Antibody variants against a competence-specific genes regulator

Our target is the competence-specific genes regulator of Gammaproteobacteria, or possibly one domain of it: MSDFSDFLREQFSHLGDVSVRRMFGGAGLFCDGLMFALVADEVVYLKVDDHNRAAFEEKELEPFVYQRKAQPVTLSYHRAPEEIFDDPDAARYWGRLALDAAVRGRKT

Our starting binder is an antibody Fv, with chains VH and VL: VH: EVQLVESGGGLVQPGRSLRLSCTASGFTFKDSIMDWVRQAPGKGLEWVAEIQNEAKNYHTEYAESVKGRFTISRDDSKSIVYLQMNSLRTEDTALYYCTRLAIYDDGDRGLILDIVWGKGTTVTVSS VL: DIQMTQSPSSVSASVGDRVTITCRASQSISNSLNWYQQKPGKAPKLLIYKASNLKSGVPSRFSGSGSGTDFTLTISSLQPEDFASYFCQQEYSAVTTFGGGTKVEME

A model of the two together, with the target as the first chain:
């Protein structure tokens, strides 16, 4: 578990109790048992669905891509805007967008 | 309860044809990447073919050893992947596995990378 | 095609031993390497993807390392259920290939 992951846990603490789990060579951020963010190579990716996609596309935030052969796999997690690191209102807004997508995608 | 069940194997003579099927359940089939991998008796694993999902326009790839003789295909409405094997040779004798690659969000466990293998179906090519 | 040379072909070991298996690619494959475990009569199970990432549910005694051409699977303290065959697989090129396998046997 990295210092960067611990920092992000604090940055998103306004969502509730945020936990970190290792995955995909980095870390997943969870709130209330739901994954809302992926950290890979010190880049933060937030969960995206059809309801919040426009906000991410408007800012041209790229999706996370799992490299595999000549046919990479695109995941529905997009780069967070850089302002989440320095602006608490941005962290709240974008964190809520991601967590709401996780809630909408919950199976149980 | 992800399951892959292969069928259609059997004993055939060289030069003949055989079609394998892999029936899938317990996951969103249309989003999966599907492969065939074979294992000759007492030998290692050999990748045979792959078919992409709709997002990648069902692109296919083949091992050089089967190119031109084998065709991978899928029917997303039935959740089945096929392997049409023509001009069979004795060196095609193997246990044929169907495999599924998926990366999905499992809610409680988060983002999961998974590669699932079926039990295999045996093809024996002998005079 | 990218050749995957796996060594040793077999190893005799006892419960509690540290077991190291290596896999060498004929060209750089970055970190695009998977490790599988296969028990007799069973399909392979994924242990490690992208050289070092442990699949969910796999015991922490398994670890992978390496990049480029040289890769290692390590079992830090062998358990009775670890006697099996192990295979590496590259997924760098469109044509994926497997190593020849390593059989881990009880001494």
């Amino acid at each position: 578990m990295s210092d960067f992951s611990d920092f992000l846990r604090e940055q998103f603490s306004h969502l509730g109790d945020v936990s970190v789990r290792r995955m995909f060579g980095g870390a997943g951020l969870f709130c209330d048992g739901l994954m809302f963010a992926l950290v890979a190579d010190e880049v933060v990716y937030l969960k995206v669905d059809d309801h919040n996609r426009a906000a991410f596309e408007e800012k041209e935030l790229e999706p996370f891509v799992y490299q595999r052969k000549a046919q990479p796999v695109t995941l529905s997690y997009h780069r967070a805007p850089e302002e989440i690191f320095d602006d608490p209102d941005a962290a709240r807004y974008w964190g809520r967008l991601a967590l709401d997508a996780a809630v909408r995608g919950r199976k149980t | 309860e992800v399951q892959l069940v292969e069928s259609g194997g059997g004993l055939v003579q060289p030069g003949r044809s055989l079609r394998l099927s892999c029936t899938a359940s317990g996951f969103t089939f249309k989003d999966s990447i599907m492969d065939w991998v074979r294992q000759a008796p007492g030998k290692g694993l050999e990748w045979v073919a792959e078919i992409q999902n709709e997002a990648k326009n069902y692109h296919t790839e083949y091992a050089e050893s089967v190119k031109g003789r084998f065709t991978i295909s899928r029917d997303d409405s039935k959740s089945i992947v096929y392997l049409q094997m023509n001009s069979l040779r004795t060196e095609d004798t193997a246990l044929y596995y169907c495999t599924r690659l998926a990366i999905y969000d499992d809610g409680d466990r988060g983002l999961i990378l998974d590669i699932v293998w079926g039990k295999g179906t045996t093809v024996t090519v002998s005079s | 095609d990218i050749q995957m040379t796996q060594s040793p072909s077999s190893v005799s070991a006892s419960v509690g031993d540290r077991v190291t298996i290596t896999c060498r690619a004929s060209q750089s494959i970055s970190n695009s390497l998977n490790w599988y475990q296969q028990k007799p009569g069973k399909a392979p199970k994924l242990l490690i993807y992208k050289a070092s990432n442990l699949k969910s549910g796999v015991p922490s005694r398994f670890s992978g390392s390496g990049s480029g051409t040289d890769f290692t699977l390590t079992i830090s303290s062998l358990q009775p259920e670890d006697f099996a065959s192990y295979f590496c697989q590259q997924e760098y090129s469109a044509v994926t290939t497997f190593g020849g396998g390593t059989k881990v046997e009880m001494e």

The site spans strands and loops of the target. Its Phe24, Met35, Tyr66, Val73, Leu75 and Tyr77 offer a largely hydrophobic surface to CDR-H3, while its Lys47, Arg68 and Lys69 bring positive charge. Numbering is sequential along each chain, and antibody residues carry the label VH or VL. All the structures and binding effects we discuss are predictions from modelled interfaces, and none is measured. Each trial begins from the best design so far, which we call the current lead.

1. We begin with VH Asp105Met, in CDR-H3, where the aspartate forms a salt bridge with target Lys47 and a hydrogen bond to Tyr77. Predicted affinity falls, so the starting design remains the current lead. Methionine lies against target Leu38, Phe64, Leu75 and Tyr77, but both polar links disappear and neighbouring packing shifts. The added hydrophobic contact apparently cannot repay those losses.

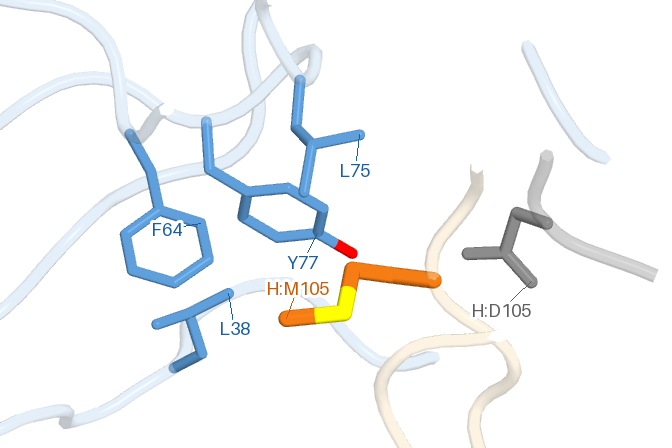
VH Asp105Met, with the old side chain in gray overlaid on the new pose, the new one in orange, and target Leu38, Phe64, Leu75 and Tyr77 in blue. The close-ups each come from a single predicted structure, whose polar contacts are dashed; the discussion ignores those that don't recur across predictions.

2. Next comes VL Glu91Tyr, in CDR-L3. The glutamate rests against target Arg68, forms a salt bridge with it, and shares a backbone hydrogen bond with Lys69. The swap is predicted to be strongly deleterious, and we leave it behind. The variant cannot be placed reliably on the target, so we have no new contacts to inspect. Removing a negative partner for target Arg68 is a plausible cause.

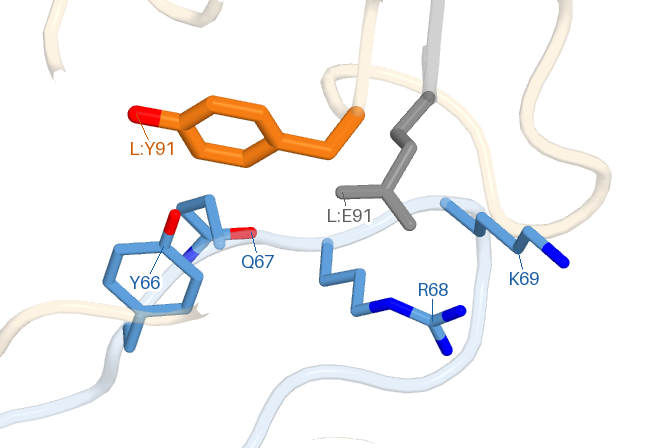
VL Glu91Tyr, overlaid on the earlier pose beside target Tyr66, Gln67, Arg68 and Lys69.

3. This trial combines VH Arg109Glu/VL Thr96Ser. The arginine, in CDR-H3, only grazes target Arg21, Met23 and Phe30, while the threonine, in CDR-L3, sits against Lys69. Predicted affinity rises, and both swaps enter the current lead. Each new residue makes only slight contact, though VL Glu91 now also packs against target Lys69. Glutamate may suit the neighbourhood of target Arg21 better than another positive charge, but we cannot separate the two effects.

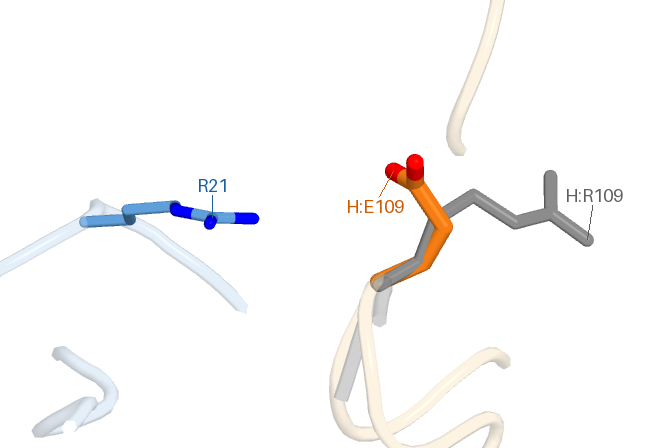
VH Arg109Glu, shown with target Arg21.

4. Now consider VH Phe29Leu/Asp108Glu. The phenylalanine, in CDR-H1, has no lasting contact with the target, and the aspartate, in CDR-H3, uses its backbone to hydrogen-bond to target Arg21. The pair is predicted to be beneficial and is carried forward. Leucine likewise makes no consistent contact, and glutamate keeps the same backbone bond, so the contacts do not explain the gain.

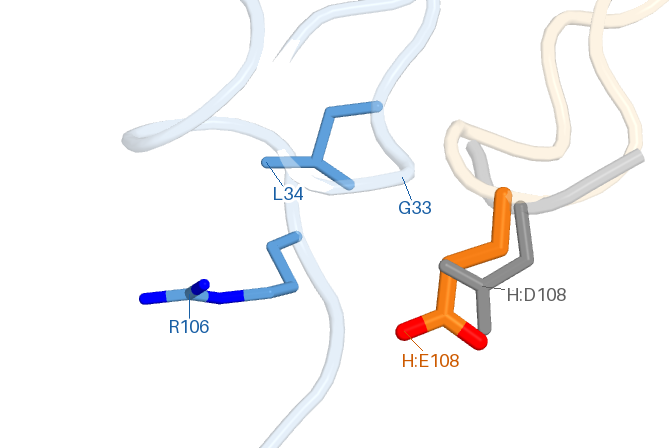
VH Asp108Glu, with target Gly33, Leu34 and Arg106.

5. We turn to VH Gly107Gln/VL Lys50Phe. The CDR-H3 glycine shares a backbone hydrogen bond with target Met35. The CDR-L2 lysine leans on target Tyr66 and hydrogen-bonds to the backbone of Gln67. Predicted affinity falls, and neither swap is kept. Glutamine retains the backbone bond and reaches target Lys47, Ala102, Gly105 and Arg106, while phenylalanine meets Phe24 and Tyr66 but gives up the Gln67 bond. Elsewhere, VH Asp35 loses its salt bridge to target Arg68, and CDR-H3 loses some hydrophobic packing. These losses may outweigh the gains.

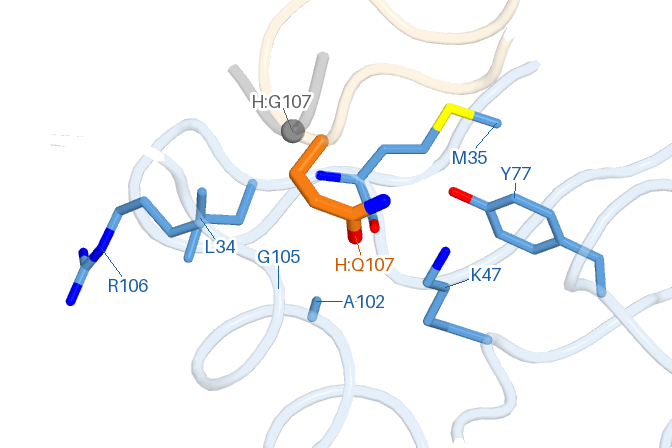
VH Gly107Gln, with target residues including Met35, Lys47, Ala102, Gly105 and Arg106.

6. VH Gly107Asn/VL Ser93Asn changes the same glycine, along with a CDR-L3 serine that just brushes target Lys69. The combination is predicted to be deleterious, so the current lead stands. VH Asn107 keeps the bond to target Met35 and adds hydrogen bonds to Lys47 and the backbones of Ala102 and Gly105, while VL Asn93 stays peripheral. These contacts do not account for the decline, though the loop may prefer glycine's backbone freedom.

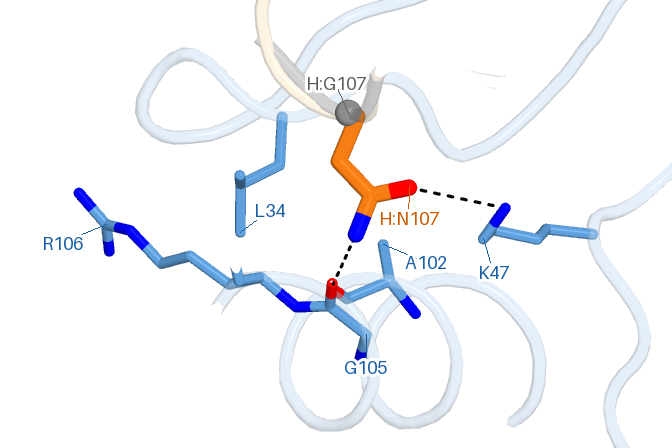
VH Gly107Asn, with target Leu34, Lys47, Ala102, Gly105 and Arg106.

7. In VH Ile33Asn/VL Glu91Asn, we replace a CDR-H1 isoleucine that lightly touches target Arg68 and Val73, and the glutamate that engages Arg68 and Lys69. Predicted affinity falls steeply, and the pair is dropped. No dependable bound structure emerges. Asparagine is polar but shorter than glutamate and uncharged, so the missing salt bridge is a likely cause, although the VH swap may contribute.

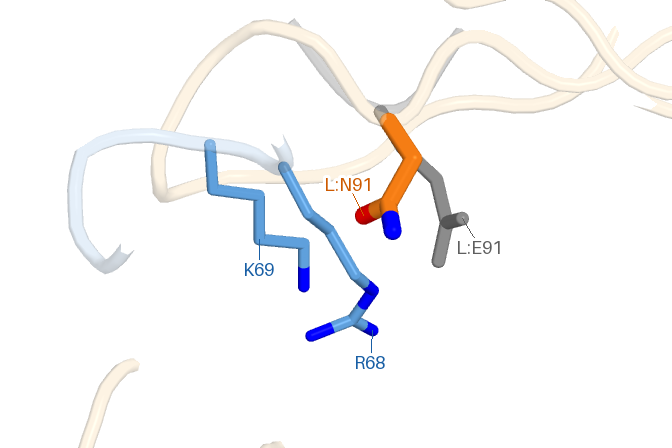
VL Glu91Asn, overlaid on the earlier pose beside target Arg68 and Lys69.

8. Next is VH Gly110Tyr/VL Ser93Trp. The CDR-H3 glycine skims target Met23, Phe30 and Met35, and the serine skims Lys69. Together the swaps are predicted to be highly deleterious, and we keep neither. The binding arrangement is too uncertain to read. One or both positions may lack room for an aromatic ring, since light contact need not mean spare space.

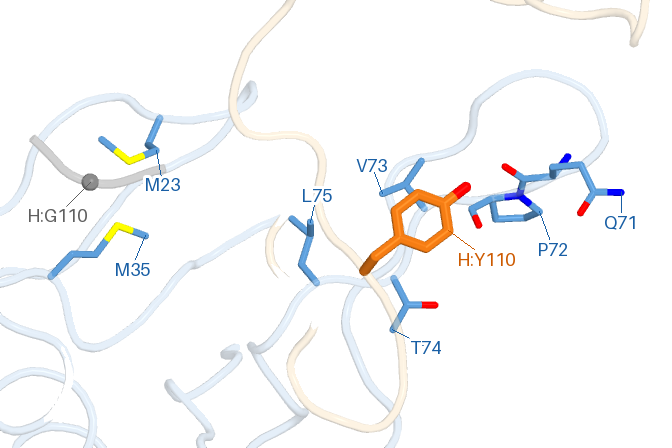
VH Gly110Tyr, overlaid on the earlier pose with target residues including Met23, Met35, Val73 and Leu75.

9. Take VH Lys56Arg/Leu111Ile. The CDR-H2 lysine hydrogen-bonds to the backbone of target Pro72, and the CDR-H3 leucine nestles among target Phe24, Met35, Leu38, Leu75 and Tyr77. The pair is predicted to be neutral, leaving the current lead in place. Arginine keeps the bond and adds packing on that proline, isoleucine meets the same partners as leucine, and VH Asp106 gains a salt bridge to target Lys107. Both swaps seem to preserve the chemistry that matters.

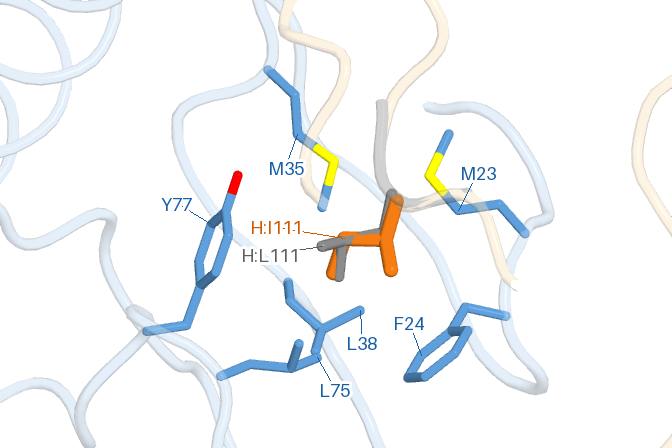
VH Leu111Ile, among target Met23, Phe24, Met35, Leu38, Leu75 and Tyr77.

10. Here we have VH Asp105Asn/VL Tyr92Glu. The aspartate links to target Lys47 and Tyr77, while the CDR-L3 tyrosine makes only glancing contact with Lys69 and Ala70. Predicted affinity falls sharply, and both swaps are set aside. Asparagine still hydrogen-bonds to target Tyr77 but loses the salt bridge, and packing on Tyr77 and Gln71 is reduced. VL Glu92 remains marginal. As in the first trial, the lost charge is a suspect, though here it is not isolated.

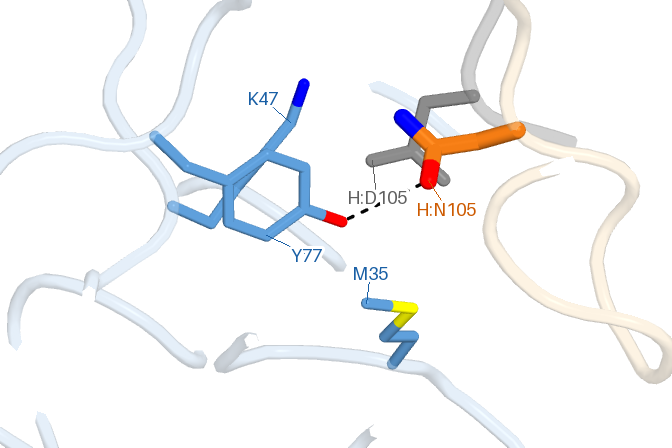
VH Asp105Asn, with target Met35, Lys47 and Tyr77.

11. VH Glu50Arg/Ile112Phe alters a CDR-H2 glutamate that forms salt bridges with target Arg68 and Lys69, and a CDR-H3 isoleucine that grazes Phe24. This is predicted to be strongly deleterious, so the current lead holds. The modelled complex is unreliable, but an arginine facing two positive residues would probably turn attraction into repulsion. The phenylalanine's share is unknown.

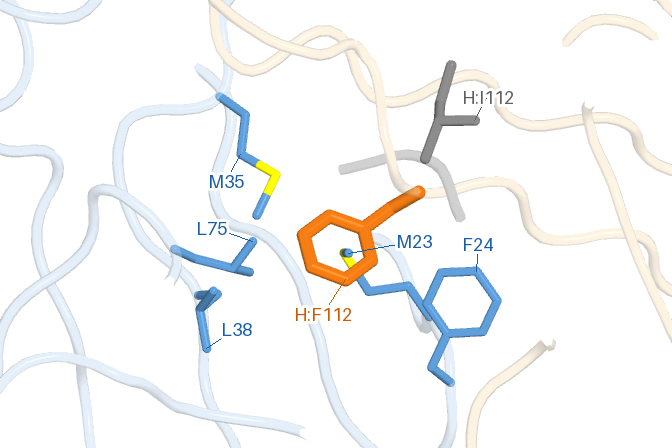
VH Ile112Phe, with target Met23, Phe24, Met35, Leu38 and Leu75.

12. Back in CDR-L3, we try VL Glu91Trp/Ser93Trp. The glutamate holds target Arg68 and Lys69, and the serine hardly reaches the latter. Predicted affinity falls a long way, and we discard the pair. With no trustworthy structure, we can only infer that losing the negative charge, perhaps compounded by two bulky rings, disrupts this part of the interface.

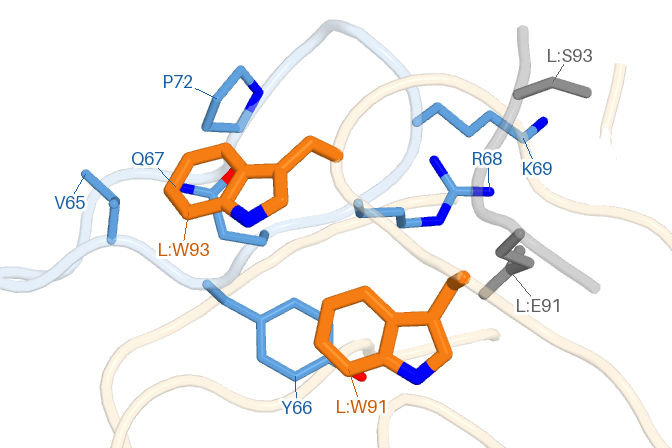
VL Glu91Trp/Ser93Trp, overlaid on the earlier pose with target Val65 through Lys69 and Pro72.

13. VL Glu91Lys/Ser96Arg changes that same partner of target Arg68, plus another serine in faint contact with Lys69. The swaps are predicted to be severely deleterious and are not retained. Again the antibody has no well-defined placement. The likely trouble is electrostatic, because an acid is removed and two positive charges are introduced near an already positive target loop.

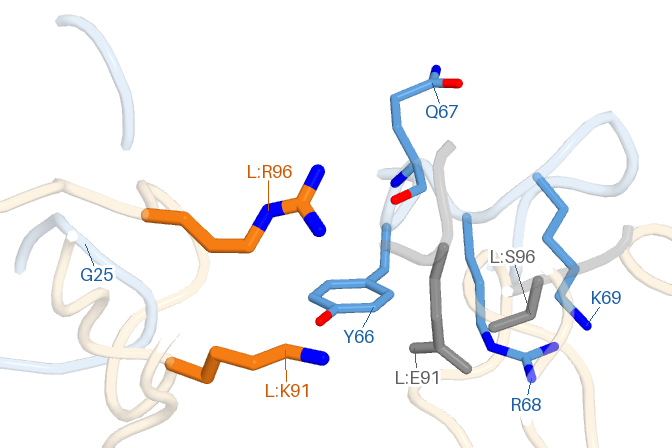
VL Glu91Lys/Ser96Arg, overlaid on the earlier pose with target Gly25 and Tyr66 through Lys69.

14. We move to CDR-H3 for VH Leu101Lys/Leu111Ile. The first leucine rests on target Arg68, and the second sits in the hydrophobic patch. Predicted affinity falls substantially, and the current lead is unchanged. Lysine still touches target Arg68 but brings a like charge close to it. Isoleucine trades target Leu38 for Met23, while VH Leu113 loses contact with target Phe24 and Tyr66. Since the isoleucine was part of a neutral pair earlier, repulsion from the lysine is the likelier cause.

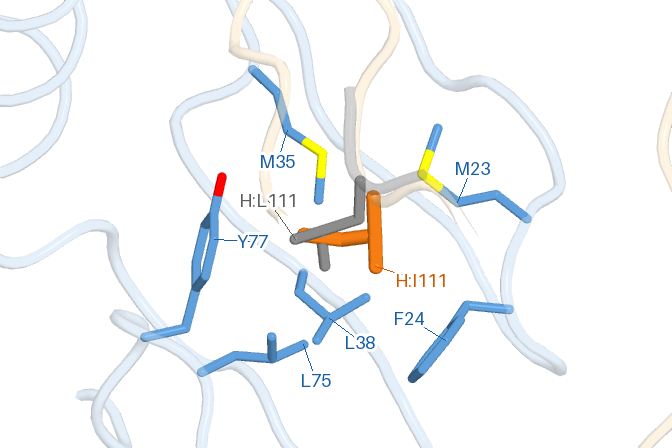
VH Leu111Ile, with target Met23, Phe24, Met35, Leu38, Leu75 and Tyr77.

15. VH Leu101Phe changes only the leucine that rests on target Arg68. Predicted affinity rises, and this variant becomes the current lead. Phenylalanine keeps that contact and also reaches target Tyr66. A broad, uncharged ring can lie against both an arginine and another aromatic, which plausibly improves packing without the repulsion a lysine brings.

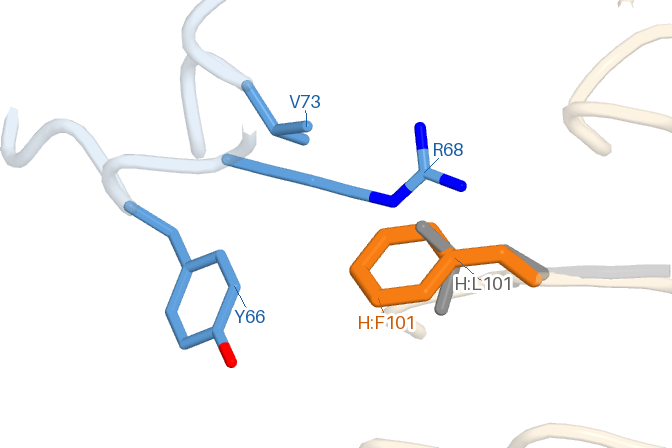
VH Leu101Phe, with target Tyr66, Arg68 and Val73.

16. Now we test VH Ile33Glu/Gly107Trp. The isoleucine brushes target Arg68 and Val73, and the glycine has its backbone bond to Met35. The pair is predicted to be deleterious and is not adopted. VH Glu33 gains a salt bridge to target Arg68, but VH Glu50 loses its own to that residue. Tryptophan lies against target Arg106, and the Met35 bond is gone. The design appears to exchange one salt bridge for another while sacrificing a backbone link.

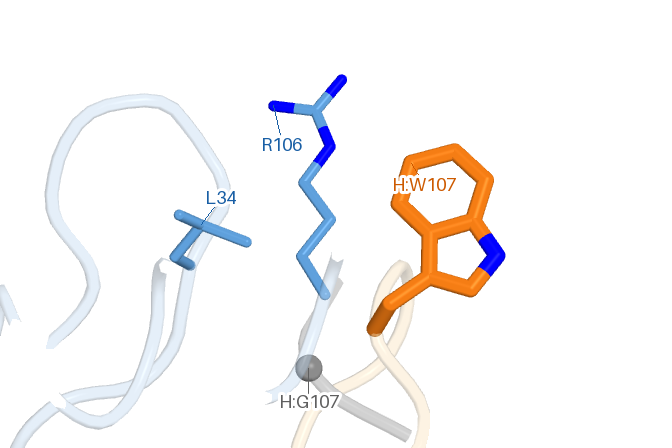
VH Gly107Trp, with target Leu34 and Arg106.

17. VH Ile103Leu replaces a CDR-H3 isoleucine surrounded by target Phe24, Tyr66, Val73 and Leu75. Predicted affinity is essentially unchanged, and the current lead keeps isoleucine. Leucine touches the same residues, suggesting that hydrophobic bulk matters more here than where the side chain branches.

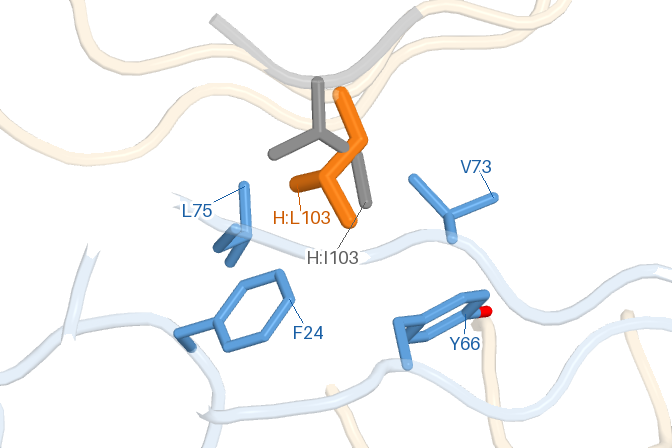
VH Ile103Leu, among target Phe24, Tyr66, Val73 and Leu75.

The best design overall is the one from trial 15: VH: EVQLVESGGGLVQPGRSLRLSCTASGFTLKDSIMDWVRQAPGKGLEWVAEIQNEAKNYHTEYAESVKGRFTISRDDSKSIVYLQMNSLRTEDTALYYCTRFAIYDDGEEGLILDIVWGKGTTVTVSS VL: DIQMTQSPSSVSASVGDRVTITCRASQSISNSLNWYQQKPGKAPKLLIYKASNLKSGVPSRFSGSGSGTDFTLTISSLQPEDFASYFCQQEYSAVSTFGGGTKVEME

It carries VH Phe29Leu/Leu101Phe/Asp108Glu/Arg109Glu and VL Thr96Ser. Its predicted affinity is far above that of the start, and its interface is modelled with confidence.

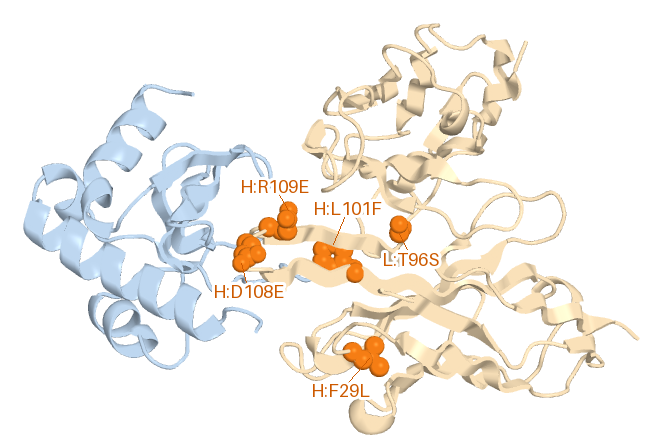
The whole final complex, with the target in pale blue, the binder in pale orange, and side chains that differ from the start as orange spheres.

So what does this target want from a binder? The predictions favor acidic partners for its positive residues: VH Asp35, VH Glu50 and VL Glu91 around target Arg68 and Lys69, and VH Asp105 at target Lys47. Single swaps support this at VL 91 and VH 105.

They also favor hydrophobic side chains at VH 103, 111 and 113, covering the patch around target Phe24, with leucine or isoleucine apparently acceptable at the first two. At VH 101 they prefer phenylalanine, spanning target Tyr66 and Arg68. Glycine looks best at VH 107, bonded through its backbone to target Met35, although every alternative came with a second swap.

The predictions argue against removing those acids, placing positive charge near target Arg68 and Lys69, and, less certainly, putting large rings at VH 110 or VL 93. Extra contacts alone are a poor guide, and the favored designs are those that keep the central salt bridges, backbone bonds and hydrophobic packing intact.